A binder at this site has to cover exposed hydrocarbon on a largely helical surface while accommodating the acidic and basic side chains scattered around it. The target is the small subunit of exodeoxyribonuclease 7 from Alphaproteobacteria, possibly a single domain of it, and the binder is a nanobody.

Target sequence: MTDLGTIEEMSFEQAMAELEKTVNRLESGDTPLDESIRLFEYGSRLKKRCEFTLKAAQEKIEKITLDANGVPEGVEEAPF

Starting nanobody: EVQLVESGGGLVQAGGSLRLSCVASGIEFSLALLAWYRQPPGNERDWVATIFIDSTNYADSVKGRFTVSRDNAKNTLYLQMNSLEPEDTATYYCWDDETDIWGQGTLVTVSS

In silico complex, binder last:
């Protein structure tokens, strides 16, 4: 299995929830500088995870709509 | 020198509980991203749980049964394991993300 551990195993929903919590903590203004730097790094990794999972889902949806007509028709909910 | 030392492993009956400890030195403990992994006999190392500041995350197989926590004053990471099952038998390791250092491991055996 993977040795990557935590973030790379998160679903889009898990990563987004963690990202939102991380951003809220940074925006509170109560966070010490050292902690803020670590939270920012964590948030950056979470953002990359969110982008990865979202892009994969978007590509799957585009394949479905293209197969139907050969031309993108817009955003549709994925059947799976 | 960075060191992670696990303890608390042992033999426990199925359905029982056990708390593992990992004492860390040489790292910024309160700011560390720390994790527990386990290696069942003859198998690869699997992720168990992660803690970073106030955030915790768990593998699906242990959700609701295991709790990761830490005591920053003691530089100690904990894993509280409840409702143990024979498939939880493994050597448990703590791991620090920043340094990529592992502890020596502590063996947990769950008898049926």
């Amino acid at each position: 299995m993977t040795d990557l551990g935590t973030i790379e195993e998160m679903s889009f929903e898990q990563a987004m929830a963690e990202l939102e919590k991380t951003v809220n903590r940074l925006e509170s203004g109560d966070t010490p500088l050292d902690e803020s730097i670590r939270l920012f790094e964590y948030g950056s990794r979470l953002k990359k995870r969110c982008e990865f999972t979202l892009k994969a889902a978007q590509e799957k949806i585009e394949k479905i709509t293209l197969d139907a007509n050969g031309v993108p028709e817009g955003v549709e909910e994925a059947p799976f | 020198e960075v060191q992670l030392v696990e303890s608390g492993g042992g033999l426990v009956q199925a359905g029982g509980s056990l708390r593992l400890s990992c004492v860390a030195s040489g790292i910024e403990f309160s700011l560390a991203l720390l994790a527990w992994y386990r290696q069942p006999p003859g198998n690869e190392r699997d992720w168990v749980a992660t803690i970073f500041i106030d955030s915790t995350n768990y593998a699906d197989s242990v959700k609701g049964r295991f709790t990761v926590s830490r005591d920053n004053a003691k530089n100690t990471l904990y894993l509280q394991m409840n409702s143990l099952e024979p498939e939880d038998t493994a050597t448990y390791y703590c791991w620090d993300d920043e340094t990529d250092i592992w502890g020596q491991g502590t063996l947990v055996t769950v008898s049926s």

All structures and binding outcomes here are computational estimates, and none has been measured. Numbering runs sequentially along each chain rather than by an antibody scheme. Residues belong to the nanobody unless marked as the target's, and CDR1, CDR2 and CDR3 are its binding loops.

## Design 1

Problem: What do L33I in CDR1 and D100Q in CDR3 do to the starting nanobody?

Solution: They bring a large predicted gain, and both are kept. I33, like the leucine before it, lies against target Y42. D100 has no consistent partner, while Q100 grazes target T2 and L4. In the framework, Y37 gains packing and a hydrogen bond with target E9, and W47 trades contact with target G5 for a hydrogen bond to target T6, though D54 in CDR2 loses its packing against target R25. Better seating of the framework may explain the gain, but neither mutation can be credited alone.

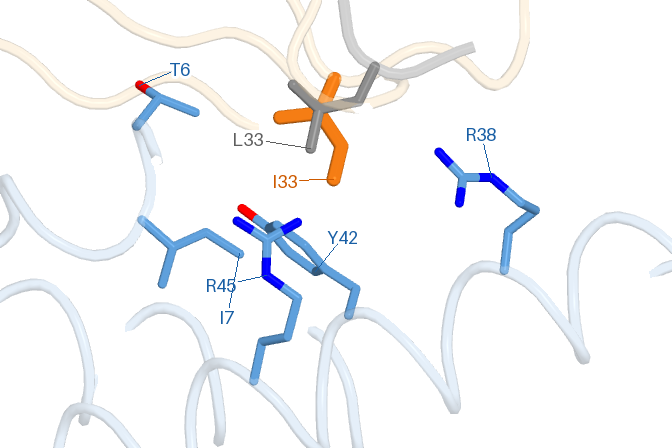
L33I, with the old side chain gray, the new one orange, and target T6, I7, R38, Y42 and R45 blue. Each close-up shows one of several predicted models, with close polar atoms joined by dashes; some don't hold up in repeat predictions, and the text doesn't count them.

## Design 2

Problem: How do F52Y in CDR2 and E98D in CDR3 affect the best design so far?

Solution: Predicted affinity is about level, and neither is kept. F52 rests against target R38, L39 and Y42; tyrosine gives up the arginine contact. D98 forms a salt bridge with target R38, which E98 only skims. I53 shifts from target E35 and L39 to target R25, and L31 leaves target D34. The new charge pair may offset lost packing.

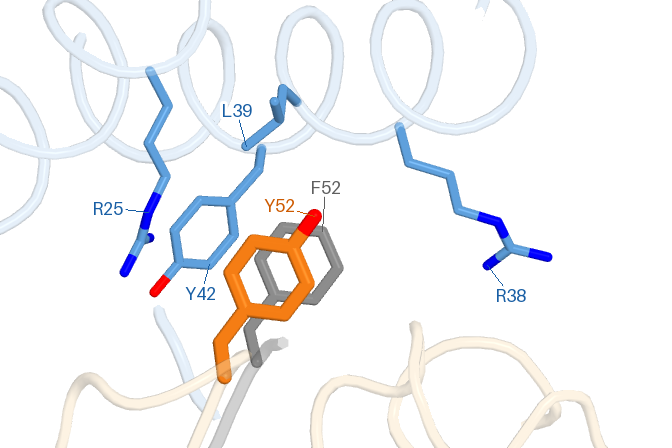
F52Y beside target R25, R38, L39 and Y42.

## Design 3

Problem: What follows when T56W in CDR2 and E98Y introduce aromatic rings?

Solution: The design is predicted to bind far worse and is dropped. T56 only brushes target K21, as E98 does target R38. The variant cannot be placed reliably, so crowding by the rings is only a possible explanation.

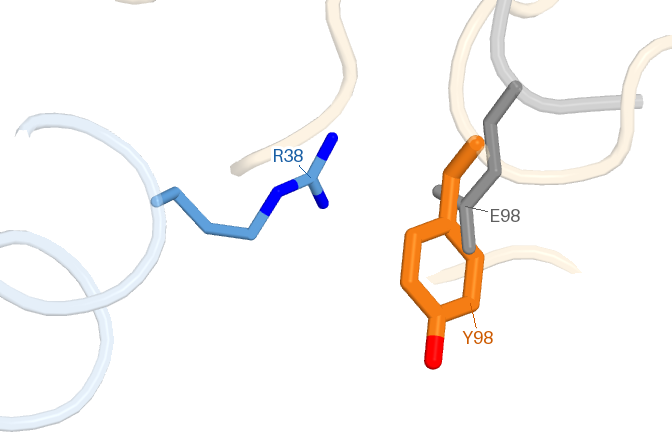
E98Y with target R38.

## Design 4

Problem: I53L moves a branch point in a CDR2 side chain, and Q100D restores the original aspartate. What is the effect?

Solution: Predicted affinity rises, and both mutations carry forward. L53 keeps isoleucine's contacts with target E35 and L39 and also reaches target R25, whose long hydrocarbon stem may suit leucine. Position 100 stays peripheral, now grazing target M1. Y37, W95 and W102 also settle against that methionine, while D97 loses its hold on target T6. The mutations' separate contributions are unresolved.

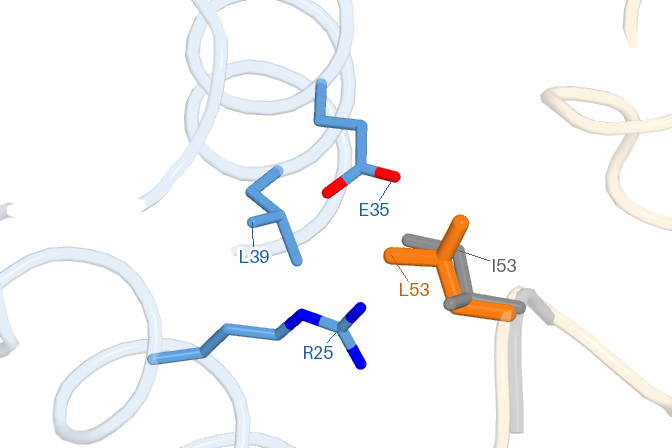
I53L among target R25, E35 and L39.

## Design 5

Problem: D54N neutralizes one charge and E98K reverses another. How does the design fare?

Solution: It suffers a large predicted loss and is set aside. In the best design so far, D54 forms a salt bridge with target R25, and E98 now forms one with target R38. N54 hardly meets its arginine, K98 finds no lasting partner, and Y37 loses target M1 and E9. These arginines appear to favor acidic partners.

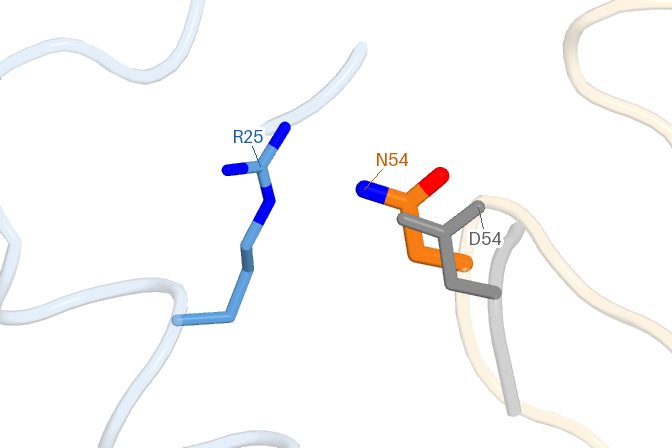
D54N next to target R25.

## Design 6

Problem: What if A35E adds an acid in CDR1 while D54L removes one from CDR2?

Solution: Predicted affinity falls steeply, so neither stays. No dependable complex emerges. Leucine cannot reproduce the D54 salt bridge to target R25, and glutamate may fit poorly where little A35 just reaches target T6.

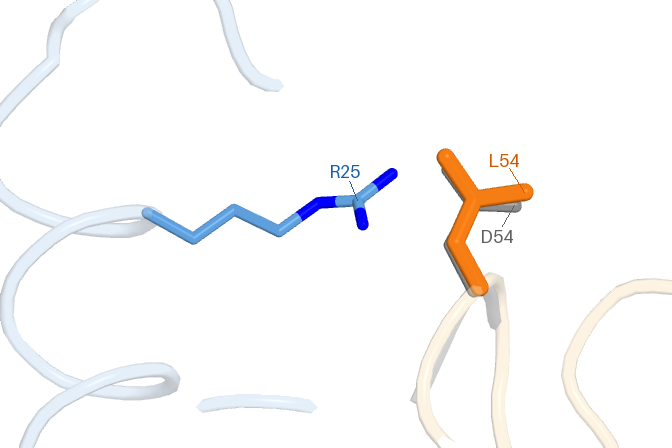
D54L laid onto the earlier design's pose, with target R25.

## Design 7

Problem: How does the interface respond to T50I and Y58N, at opposite ends of CDR2?

Solution: The result is a large predicted loss, and both are discarded. T50 nestles against target T6 and hydrogen-bonds to it, so losing its hydroxyl plausibly matters. Y58 has a backbone hydrogen bond with target Q14, which says little about the need for its ring. The variant's own contacts are uncertain.

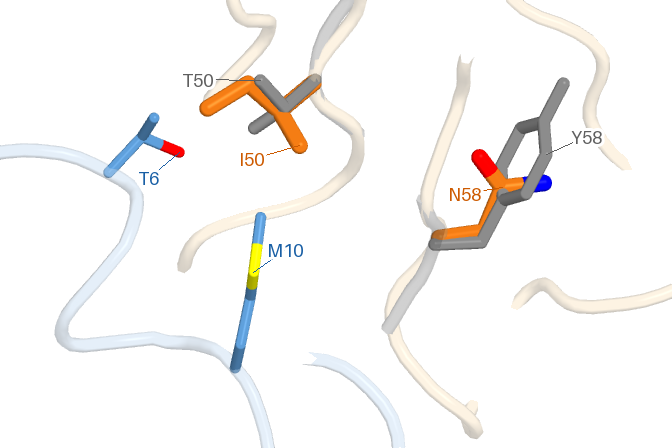
T50I and Y58N overlaid on the earlier design's pose, with target T6 and M10.

## Design 8

Problem: T56P puts proline in CDR2, and W95F shrinks an aromatic side chain in CDR3. What happens?

Solution: The design is predicted to bind better and becomes the best design so far. P56 gives up threonine's faint contact with target K21. W95 spans target M1, G5 and T6, whereas F95 meets only the threonine. Y37 and W102 also release target M1, but A35 and Y37 close in on target T6, and D97 regains a hydrogen bond to its backbone. A snugger fit there may be responsible, though proline could also help by stiffening its loop.

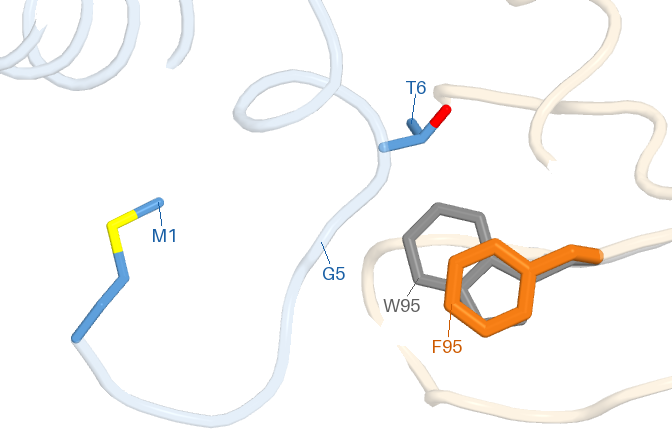
W95F beside target M1, G5 and T6.

## Design 9

Problem: What comes of the hydrophobic swaps L31I in CDR1 and L53F in CDR2?

Solution: Predicted affinity falls, and both leucines stay. L31 lies across target D34, E35 and R38, but I31 retains only the packing and backbone hydrogen bond with the arginine. F53 meets the same residues as L53, and Y37 slips off target T6. Isoleucine's reduced reach is a plausible cause, although the ring's bulk may contribute.

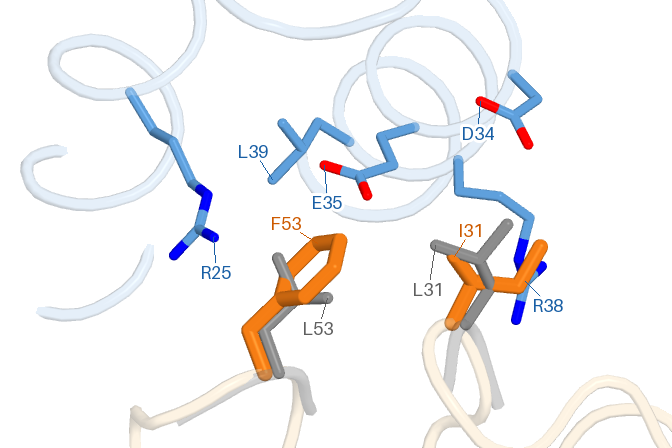
L53F and L31I with target R25, D34, E35, R38 and L39.

## Design 10

Problem: How do the branched side chains introduced by A35V and D97I affect binding?

Solution: Binding is predicted to be far worse, and neither is adopted. A35 and D97 both sit against target T6, and D97, in CDR3, also bonds to that residue's backbone and pairs with target R45. The new arrangement is unresolved, but an isoleucine side chain can supply neither polar interaction, and valine may crowd the threonine.

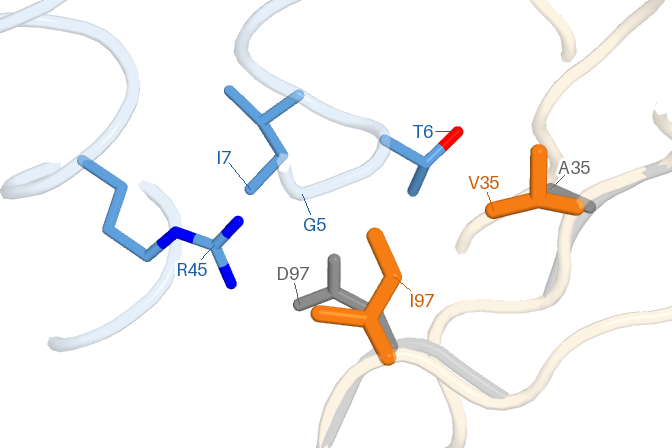
D97I and A35V placed on the earlier design's pose, with target G5, T6, I7 and R45.

## Design 11

Problem: What results from making L53P and N57G together in CDR2?

Solution: A large predicted loss rules the pair out. L53 covers target R25, E35 and L39, while N57 touches target M10 and hydrogen-bonds to target E18. Proline and glycine probably sacrifice these contacts and may reshape the loop, though there is no trustworthy structure to show it.

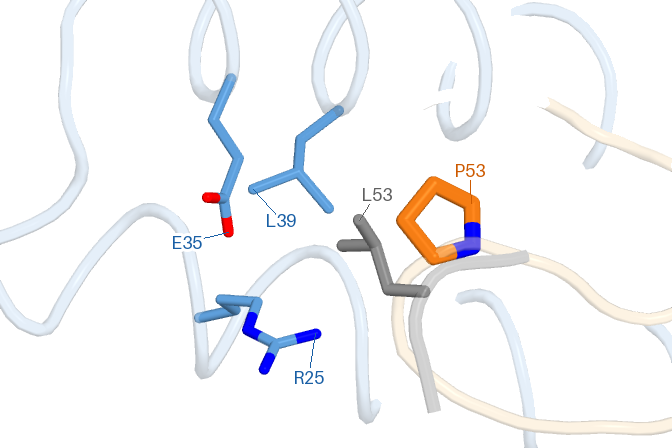
L53P laid onto the earlier design's pose, with target R25, E35 and L39.

## Design 12

Problem: How does L31I fare when combined with F52L?

Solution: Predicted affinity drops sharply, and the design is dropped too. Together L31 and F52 cover a helical stretch comprising target D34, E35, R38, L39 and Y42. The variant's position is uncertain, but hydrophobicity without the matching shape seems insufficient here.

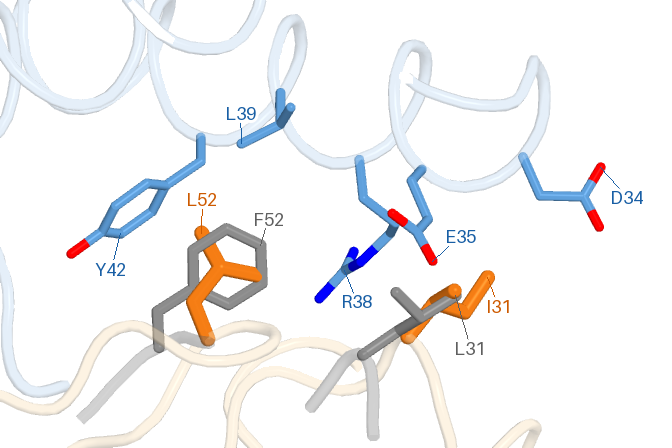
L31I and F52L with target D34, E35, R38, L39 and Y42.

## Design 13

Problem: F52Y adds a hydroxyl, and N57M replaces an amide with a thioether. What is the outcome?

Solution: The design is predicted to bind far worse and is not retained. Its contacts cannot be assigned, but methionine cannot replace the N57 hydrogen bond to target E18. Since tyrosine stays against target L39 and Y42 in design 2, suspicion leans toward N57M, although other differences between the designs prevent a firm verdict.

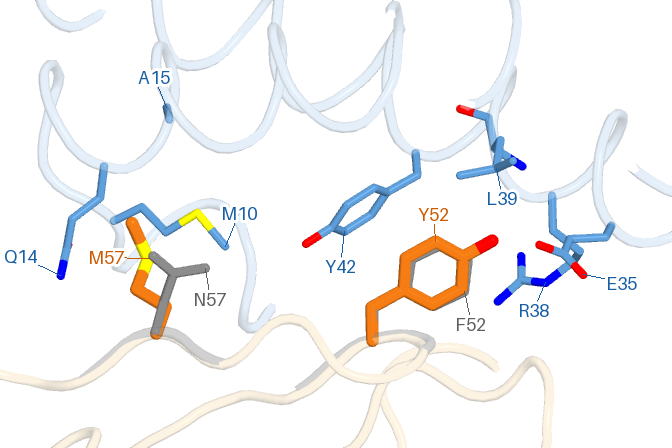
F52Y and N57M overlaid on the earlier design's pose, with target M10, Q14, A15, E35, R38, L39 and Y42.

## Design 14

Problem: What happens when I33G and Y58G put glycine in CDR1 and CDR2?

Solution: There is a large predicted loss, so I33 and Y58 remain. G33 has no side chain to lay against target Y42, and a flexible G58 might unsettle the backbone hydrogen bond with target Q14. Without a credible pose, both explanations are inferences.

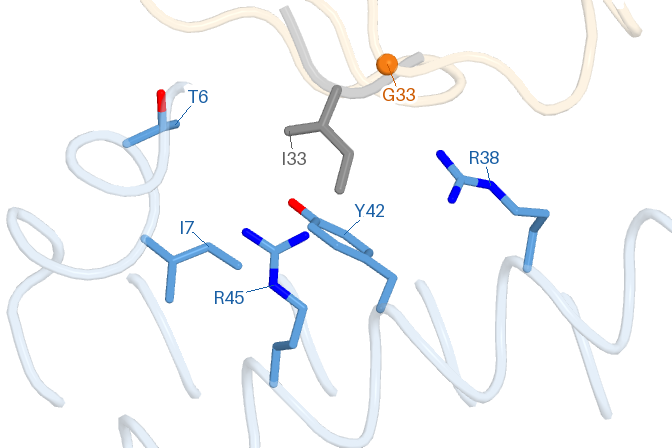
I33G with target T6, I7, R38, Y42 and R45.

## Design 15

Problem: How does CDR2 perform with F52E and N57S?

Solution: Predicted affinity falls a long way, and both are rejected. Glutamate could in principle pair with target R38, but it lacks the ring that also covers target L39 and Y42. Serine may be too short to span target M10 and E18 as N57 does. The modelled complex is too uncertain to check either idea.

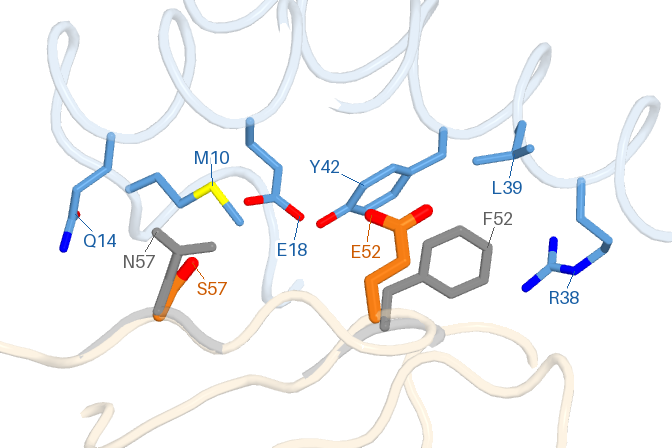
F52E and N57S placed on the earlier design's pose, with target M10, Q14, E18, R38, L39 and Y42.

## Design 16

Problem: I33L restores the starting leucine, and F52L adds another. What changes?

Solution: This design is predicted to bind far worse, and neither mutation stays. L33 still meets target Y42, while L52 keeps target R38 and Y42 but misses target L39. Hydrogen bonds also vanish between Y37 and target E9, W47 and target T6, and N57 and target E18. Those framework bonds appear alongside L33I in design 1, suggesting that isoleucine helps seat the framework.

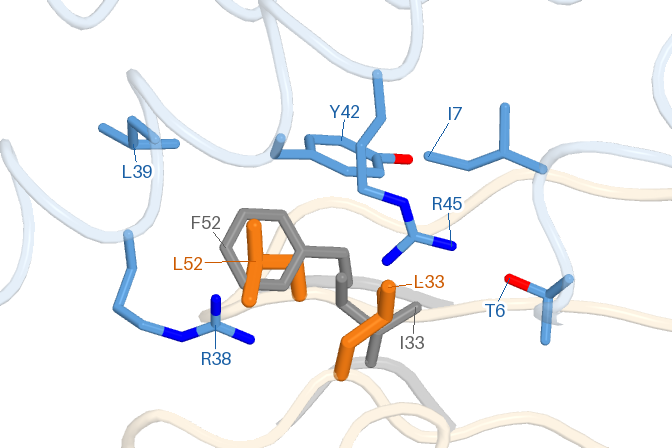
I33L and F52L with target T6, I7, R38, L39, Y42 and R45.

## Design 17

Problem: L53H makes one position more polar, and E98I makes another less so. How does the exchange turn out?

Solution: It gives a large predicted loss and is abandoned. Isoleucine cannot form the E98 salt bridge with target R38, and histidine may suit the surface around target L39 less well than leucine. No reliable structure shows the new contacts.

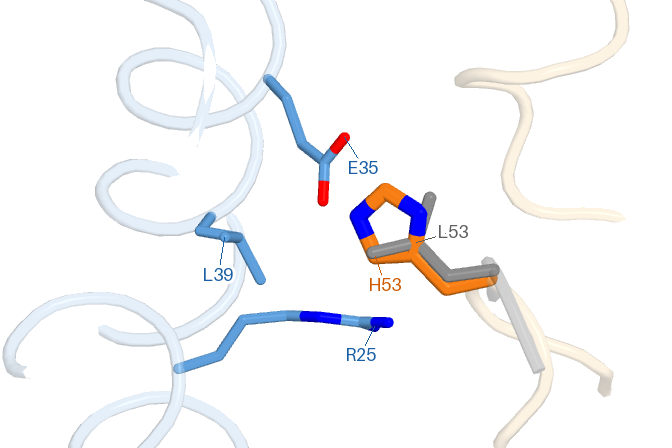
L53H laid onto the earlier design's pose, with target R25, E35 and L39.

## Design 18

Problem: What do L31K in CDR1 and S55N in CDR2 do together?

Solution: They lower predicted affinity and are not kept. K31 gains a salt bridge to target D34 and holds on to target R38, but loses leucine's packing against target D34 and E35. N55 merely leans on target E18, where serine hydrogen-bonds to target E18 and K21. E98 also ends up near the like-charged target E41. The new salt bridge apparently does not repay these costs.

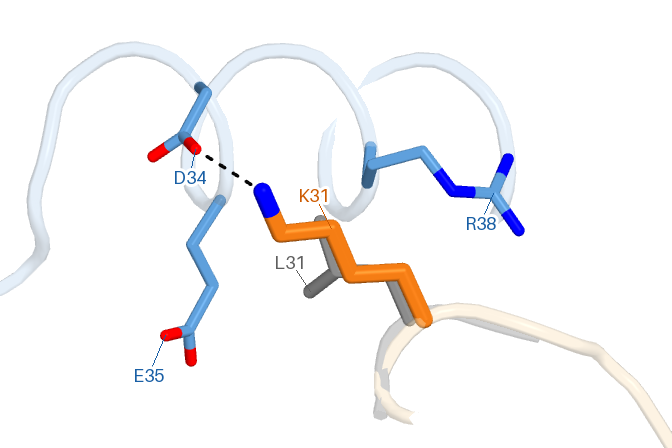
L31K beside target D34, E35 and R38.

## Design 19

Problem: What is the effect of the neighboring CDR2 mutations F52W and L53E?

Solution: Predicted affinity falls heavily, and neither is carried forward. Tryptophan may be too large for the place F52 occupies against target R38, L39 and Y42. Glutamate could attract target R25, but would also face acidic target E35 and nonpolar target L39. With the binding geometry unsettled, the cause remains open.

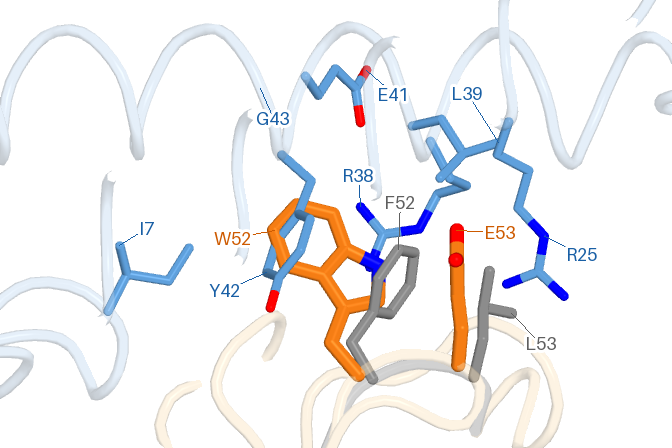
F52W and L53E overlaid on the earlier design's pose, with target I7, R25, R38, L39, E41, Y42 and G43.

## What the target favors

Design 8 is the best overall. It carries L33I, I53L, T56P and W95F, has a confidently modelled interface, and is predicted to bind far better than the starting nanobody.

Final sequence: EVQLVESGGGLVQAGGSLRLSCVASGIEFSLAILAWYRQPPGNERDWVATIFLDSPNYADSVKGRFTVSRDNAKNTLYLQMNSLEPEDTATYYCFDDETDIWGQGTLVTVSS

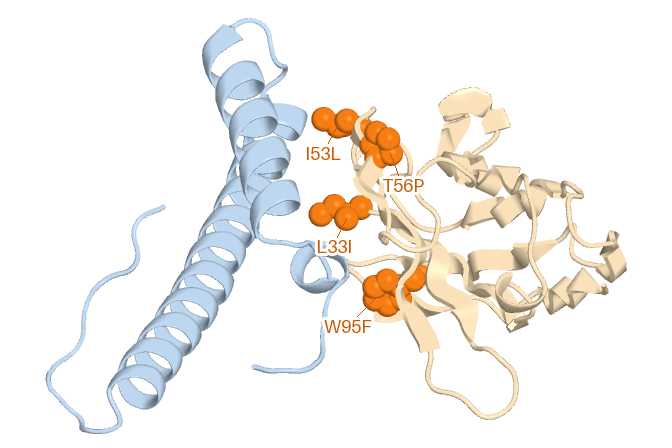
The whole final complex, with the target pale blue, the binder pale orange, and side chains that differ from the start as orange spheres.

Because the mutations come in pairs, preferences at single positions are inferred. The predictions favor closely fitted hydrophobic side chains along the helix from target D34 to target Y42: leucine at binder positions 31 and 53, isoleucine at 33 and phenylalanine at 52. Around them, they favor acids facing the arginines, with D54 at target R25, D97 at target R45 and E98 at target R38.

Target T6 appears best served by a small A35, the T50 hydroxyl and the aromatic Y37, W47 and F95, with Y37 also bonding to target E9. Small polar side chains at binder positions 55 and 57 supply hydrogen bonds to target E18, and proline is accommodated between them.

The predictions argue against removing the acids, adding bulk beside target T6, giving up the CDR2 hydrogen bonds, or putting charge, glycine or proline at the hydrophobic positions. Even among nonpolar side chains, they favor matching the shape of the surface over simply adding size.